# A nanobody against a Chlamydiota DUF1543 protein

An asparagine on a strand of the target, a DUF1543 domain-containing protein from Chlamydiota, pairs its backbone with the starting nanobody's CDR3 loop. Around it lie hydrophobic side chains, a charged helix and a proline-rich loop.

Target sequence: MDKKLFAVYLGGRAERCNIELHDVVFVIGESLKSTYEHLRKKWFGSLKNLHIDAYIHLQHVDGYEIHLSKDRMLQEDSAKKLYFINLGAYKGTDFMEYHQNVFYVSSSSAEAIKRAKSELCAGMDQVHKDDAILIKKASHSIDYDVDDIFELAQVDEYYISLKMCPDISNSIPVPKYIKLS

Starting nanobody: QVKLEESGGGLVQAGGSLRLSCAASERASRINLMAWFRQAPGAEREFVAVIRWFDGETYYADSVKGRFTISRDNAKVTVYLQMNNLKREDTAVYFCAVQLRLTLGGFIYWKWYWGQGTQVTVSS

Predicted starting complex, target first:
């Protein structure tokens, strides 16, 4: 039976919230659809209007292939760990916080944080069309900081292990609105 | 638009050496991986070597281990492939490739971009 790891960007509401809330949850199933009951259980708020905004089938990250096993011993020999990182930043006088999300394979959380700050702070000027790109490079870049870092060592009853596979492209998100209510 | 400038190909005798270069018109901070692939006549393109830009970690195809070395110059944003003890079966067009970080709606992912290739021909 071929189990798949999904990262799922959920949107919905909770009691007394004034605006829609979002969270990233991790689930395992044979297909995305087979995970819907788990997604409802993992959501912290109301099931009314709960929905998926995007998902990723996490197979390949940073030149590593992701493997799932109920046997923890298969995991313990890995020098590399899978991290999910949520970055936050403020931009001038904007009434909002900006976020970026990334998955890294690193030897430690300290290395992952250092890499995220180095790569993602510099990456804010990567829009290179027309005058907007030049204006951003001339004025200033947004300085992101790490708001959250999460090691994906275990999801439910499955342990995650990593096998080096550098020639395969990273898994990418699928933006897709799916009602769960 | 990223541009990859490959150089160093040519004709060489079996047992000889060549050094390929590839400069990227891109900031080092956008680069996740740089790699070499090759395609022989009538064959599918195959992986040769890769270097991870953040930490310099390298990986090679079994067919080239011990003979080829991938390396980089961070300041020039350039990757190299040192090819030693070349064999007839190494004859191919060699492609430089870069995996660039992209952002879409606050999510970060990576995509491969390819050079035009440089011919390497190994004669008897």
């Amino acid at each position: 039976m071929d189990k798949k790891l999904f990262a799922v960007y959920l949107g919905g509401r909770a009691e007394r919230c004034n605006i829609e809330l979002h969270d990233v949850v991790f689930v395992i199933g044979e297909s995305l659809k087979s995970t819907y009951e788990h997604l409802r259980k993992k959501w912290f708020g109301s099931l009314k209007n709960l929905h998926i905004d995007a998902y990723i089938h996490l197979q390949h990250v940073d030149g590593y292939e992701i493997h799932l096993s109920k046997d923890r011993m298969l995991q313990e020999d890995s020098a590399k760990k899978l991290y999910f990182i949520n970055l936050g930043a403020y931009k001038g006088t904007d009434f909002m916080e900006y976020h970026q999300n990334v998955f890294y394979v690193s030897s430690s959380s300290a290395e992952a944080i250092k890499r995220a700050k180095s790569e993602l702070c510099a990456g804010m000027d990567q829009v290179h069309k027309d005058d907007a790109i030049l204006i951003k490079k001339a004025s200033h870049s947004i300085d992101y900081d790490v708001d959250d870092i999460f090691e994906l060592a275990q999801v439910d009853e499955y342990y995650i292990s990593l096998k080096m596979c550098p020639d395969i492209s990273n898994s990418i998100p699928v933006p897709k609105y799916i009602k769960l209510s | 638009q990223v541009k990859l400038e490959e150089s160093g190909g040519g004709l060489v005798q079996a047992g000889g050496s060549l050094r390929l270069s590839c400069a990227a018109s891109e900031r080092a901070s956008r680069i996740n991986l740089m790699a070499w692939f090759r395609q022989a006549p009538g064959a599918e393109r195959e992986f040769v070597a890769v270097i991870r830009w953040f930490d310099g970690e390298t990986y090679y195809a079994d067919s080239v281990k011990g003979r080829f070395t991938i390396s980089r110059d961070n300041a020039k944003v350039t990757v190299y492939l040192q090819m030693n003890n070349l064999k007839r079966e190494d004859t191919a067009v060699y492609f430089c490739a870069v995996q660039l970080r992209l952002t879409l709606g606050g999510f970060i992912y990576w995509k491969w971009y390819w050079g035009q290739g440089t011919q390497v021909t190994v004669s008897s």

That asparagine is target N101; numbering runs sequentially along each chain and follows no antibody scheme. All structures and binding effects here are computed by a predictive model, not measured. Each design mutates the incumbent, the best nanobody so far.

## The CDR2 edge and CDR3

What does E57->Q do in CDR2?

Prediction: Binding is expected to stay about the same, so the starting design remains the incumbent. E57 forms a salt bridge with target K80 and a hydrogen bond with target Y64, whereas neutral glutamine only grazes them. A new salt bridge from binder R52 to target D62 may compensate.

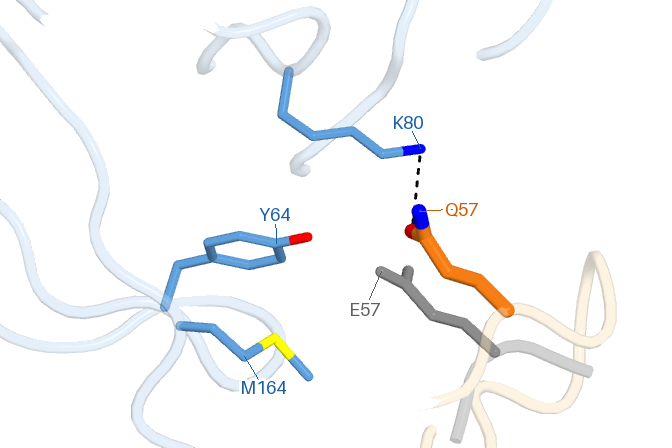
E57->Q beside target Y64, K80 and M164, with the old side chain gray, the new one orange and target residues blue. Each close-up shows one of several predicted models, with close polar atoms joined by dashes; the text goes by what most predictions agree on, which may be fewer bonds.

How does F107->Y in CDR3 fare?

Prediction: It should be a comparable binder, and F107 stays. Either ring rests against target I56, N101, F103 and P173, so the hydroxyl seems to add little.

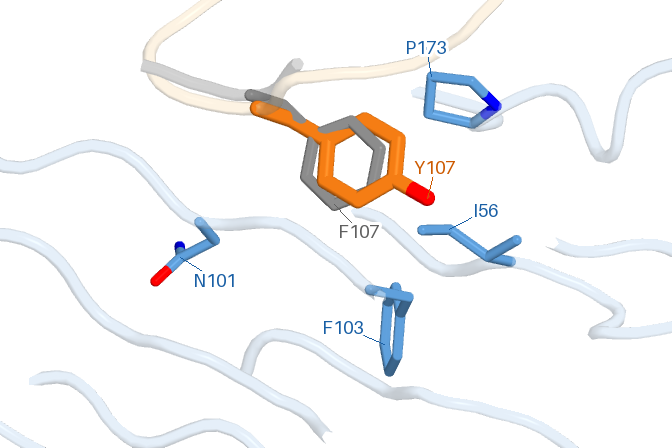
F107->Y with target I56, N101, F103 and P173.

What follows from I108->L next door?

Prediction: Modelled binding hardly changes, and isoleucine is retained. Leucine keeps the backbone hydrogen bond to target N101 and the packing against target V102 and L120, though not Q100. The exact branching appears unimportant.

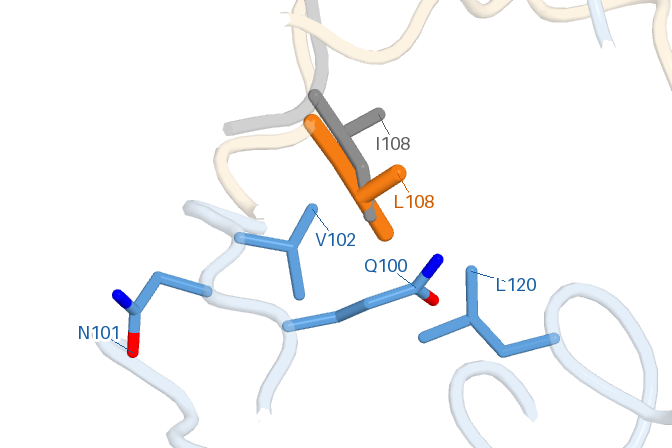
I108->L with target Q100, N101, V102 and L120.

How does R101->N + W110->L, both in CDR3, compare?

Prediction: This design is expected to be a weaker binder and is dropped. R101 had hydrogen-bonded to the backbone of target E119 and lain against target E119 and L120, while W110 covered target V102, Y104 and N170. Smaller side chains may fail to fill that space, but the mutant cannot be placed reliably, and neither mutation can be blamed alone.

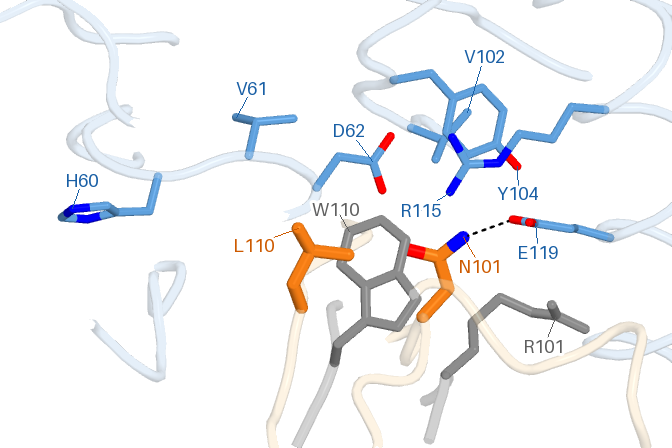
R101->N + W110->L amid target D62, V102, Y104, R115 and E119.

What is the effect of Y109->L in the same loop?

Prediction: A similar binder is expected, leaving the incumbent in place. Tyrosine touches target I172, and leucine touches both I172 and P173, suggesting that an aliphatic side chain serves as well as a ring.

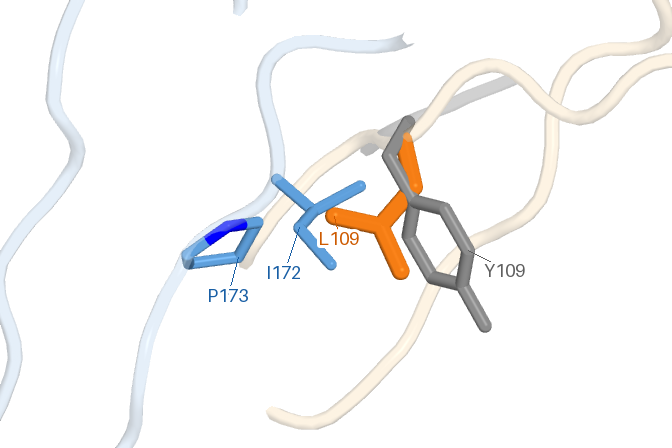
Y109->L beside target I172 and P173.

## The target's helix and adjoining strand

What happens with F54->E + I108->G, spanning CDR2 and CDR3?

Prediction: A far weaker binder is expected, and both mutations are discarded. F54 had leaned on R115 of the target's helix, and I108 on target Q100, V102 and L120. No trustworthy arrangement emerges for the mutant. Lost packing at either position, or a backbone loosened by glycine, could be responsible.

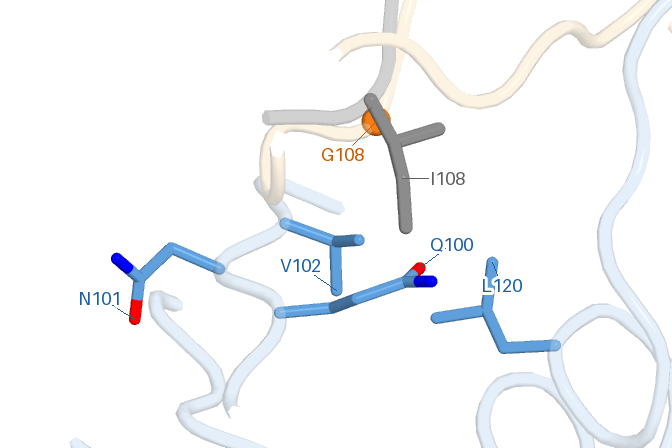
I108->G with target Q100, N101, V102 and L120.

And F54->Y on its own?

Prediction: It is expected to be a stronger binder and becomes the incumbent. Tyrosine keeps the contact with target R115 and extends to target E111, plausibly because a polar-tipped ring suits this charged helix. Elsewhere, binder F37 gains target I168 and binder R52 gains target D62 and Y64, so the benefit may not be wholly local.

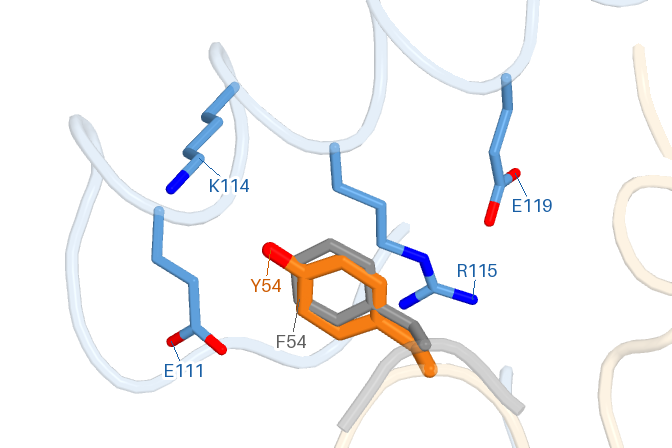
F54->Y against target E111, K114, R115 and E119.

What does W110->Y do in CDR3?

Prediction: The result is expected to be a stronger binder, so Y110 joins Y54 in the incumbent. Tryptophan rested on target Y104, while the smaller tyrosine only brushes that residue and its surroundings. Binder F37 picks up target P166, but the contacts do not readily explain the gain.

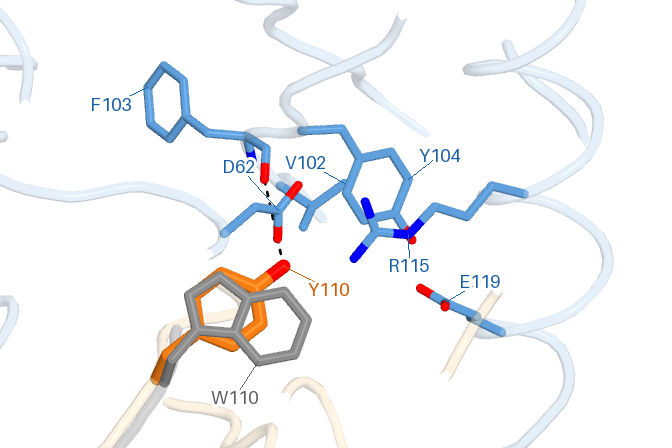
W110->Y among target D62, V102, F103, Y104, R115 and E119.

## CDR1, CDR3 and the surface around target D62

How does N32->S + R101->K + T103->S fare?

Prediction: Binding is expected to be about level, and none of these is adopted here. In CDR1, S32 keeps asparagine's hydrogen bond to target D62 but loses the one to target R115. In CDR3, K101 preserves the salt bridge to target E119, and S103 hydrogen-bonds to target Q100 where threonine had no steady partner. The nanobody also shifts, and gains and losses may cancel.

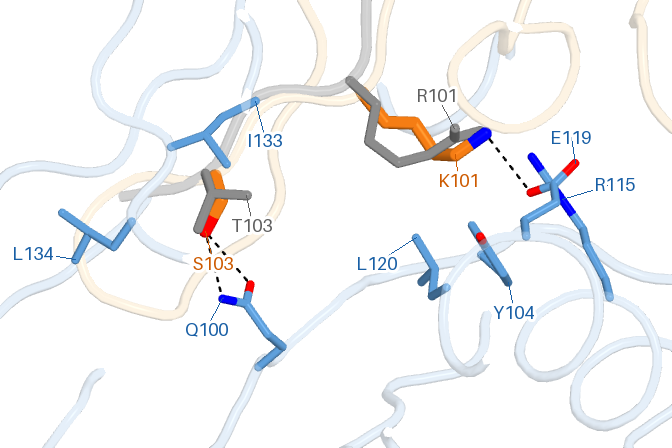
R101->K + T103->S near target Q100, Y104, R115, E119 and L120.

What about N32->S + Q99->L + L102->E?

Prediction: A stronger binder is expected, and the whole set carries forward. S32 again bonds to target D62 and lets go of target R115. In CDR3, L99 packs against target D62 where glutamine made no lasting contact, while binder position 102 stays unengaged before and after. Leucine's added packing is a plausible cause, but no design isolates it.

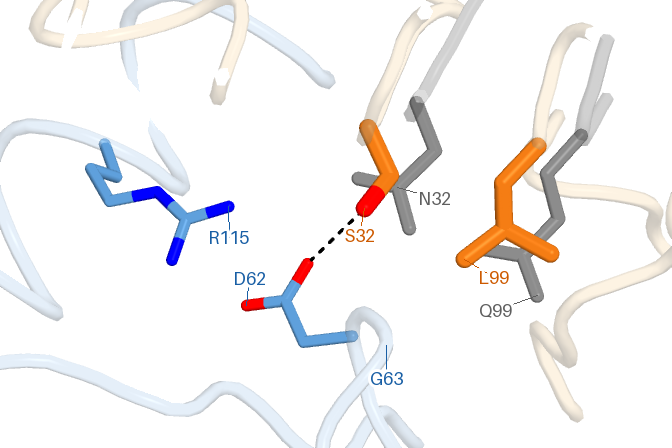
N32->S + Q99->L beside target D62, G63 and R115.

What does the reversal Y110->W do in this setting?

Prediction: Computed binding barely moves, so Y110 stays. By now tyrosine sits against target V61 and D62 and hydrogen-bonds to the backbone of target F103. Tryptophan keeps that packing and trades the bond for contact with target Y104. Tyrosine's earlier advantage seems to depend on its surroundings.

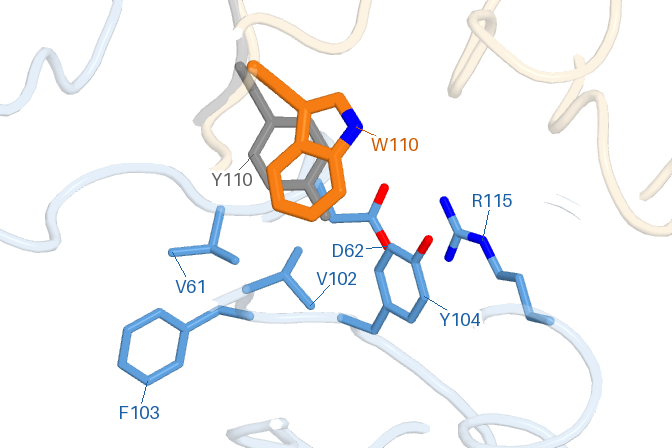
Y110->W with target V61, D62, F103 and Y104.

## CDR3 along the strand and the CDR2 face

Where does R101->K + I108->H lead?

Prediction: This pair is expected to make a stronger binder, the new incumbent. Lysine retains arginine's contact with target Y104 and salt bridge to target E119. Histidine keeps isoleucine's packing and backbone pairing with target N101, and adds a hydrogen bond to target Q100. A ring that both packs and bonds may suit this partly polar patch, although the mutations' effects cannot be separated.

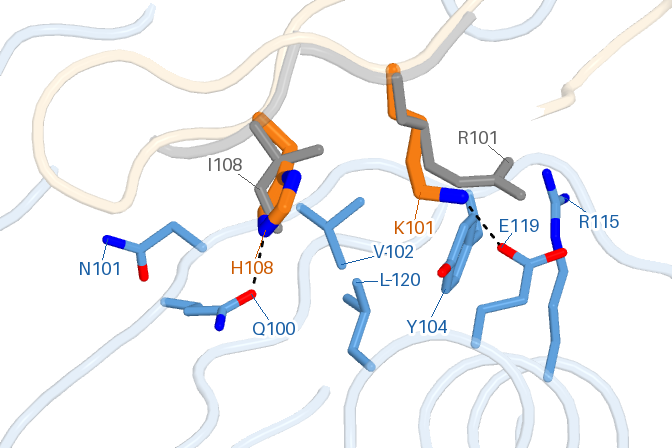
R101->K + I108->H with target Q100, N101, V102, Y104, E119 and L120.

What comes of Y54->F, restoring the original ring?

Prediction: An equivalent binder is expected, and Y54 is kept. Both rings lie on target R115, and phenylalanine also meets target K114. Tyrosine's contact with target E111 had already gone in the incumbent, which may be why the hydroxyl now matters little.

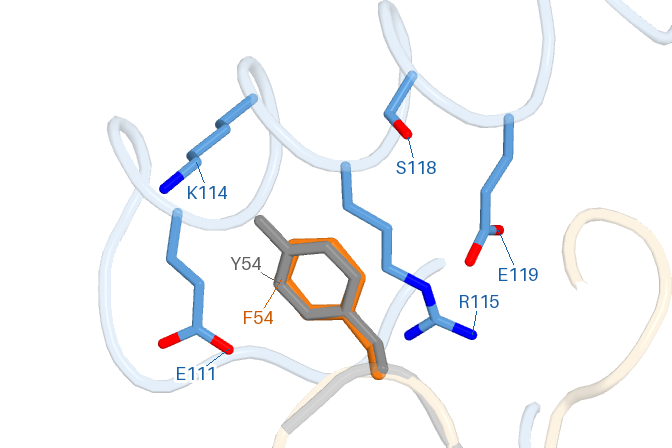
Y54->F against target E111, K114, R115, S118 and E119.

How does Y110->L compare?

Prediction: It is expected to bind about as well, so the incumbent stands. Leucine cannot hydrogen-bond to target F103 but still covers target V61 and D62, which apparently suffices. This hints that leucine alone does not explain the result of R101->N + W110->L, though the background has changed.

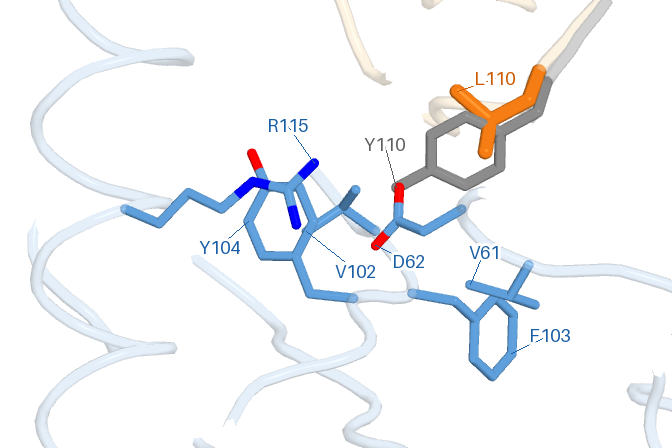
Y110->L with target V61, D62, F103 and Y104.

What results from R52->W + E57->Y + F107->Y?

Prediction: This design is expected to be a far weaker binder and is set aside. Tryptophan swaps arginine's hydrogen bond to the target's V105 backbone for one to its D62 backbone. Y57 loses the salt bridge to target K80 and scarcely reaches target Y64, while Y107 packs much as before. Since F107->Y and E57->Q were each tolerated earlier, the likelier cause is losing R52 or crowding CDR2 with bulky rings.

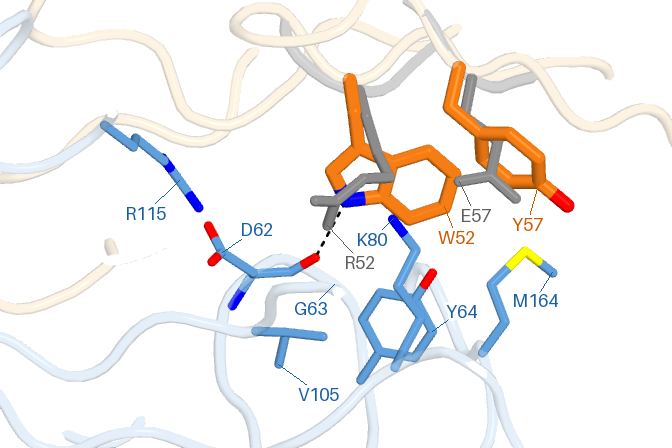
R52->W + E57->Y among target D62, Y64, K80, V105 and M164.

## The whole interface

The best design carries N32->S + F54->Y + Q99->L + R101->K + L102->E + I108->H + W110->Y. It is expected to be a far stronger binder than the start, and its interface is modelled with confidence.

Final nanobody: QVKLEESGGGLVQAGGSLRLSCAASERASRISLMAWFRQAPGAEREFVAVIRWYDGETYYADSVKGRFTISRDNAKVTVYLQMNNLKREDTAVYFCAVLLKETLGGFHYYKWYWGQGTQVTVSS

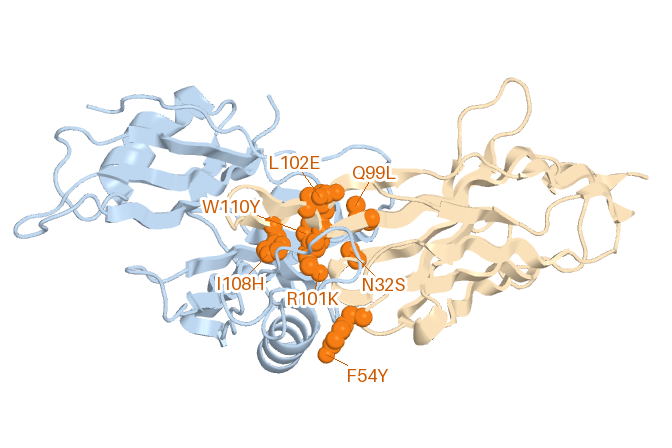
The final complex, with the target pale blue, the binder pale orange and mutated side chains as orange spheres.

The predictions favor a CDR3 whose G106 and H108 pair backbones with target N101. Around that anchor they favor an aromatic ring at binder position 107, a side chain at 108 that covers target V102 and L120 and perhaps bonds to Q100, and a long cation at binder 101 facing target E119. Leucine at binder 99, gained alongside S32 and E102, adds packing on target D62, while binder 109 and 110 can accept either a ring or leucine.

In CDR2 they favor tyrosine or phenylalanine at 54 against target R115, with R52 retained, while framework aromatics cover target P166 and I168. They disfavor, each as a combination, shrinking binder 101 and 110, putting an acid at 54 with glycine at 108, and placing bulky aromatics at 52 and 57 alongside Y107.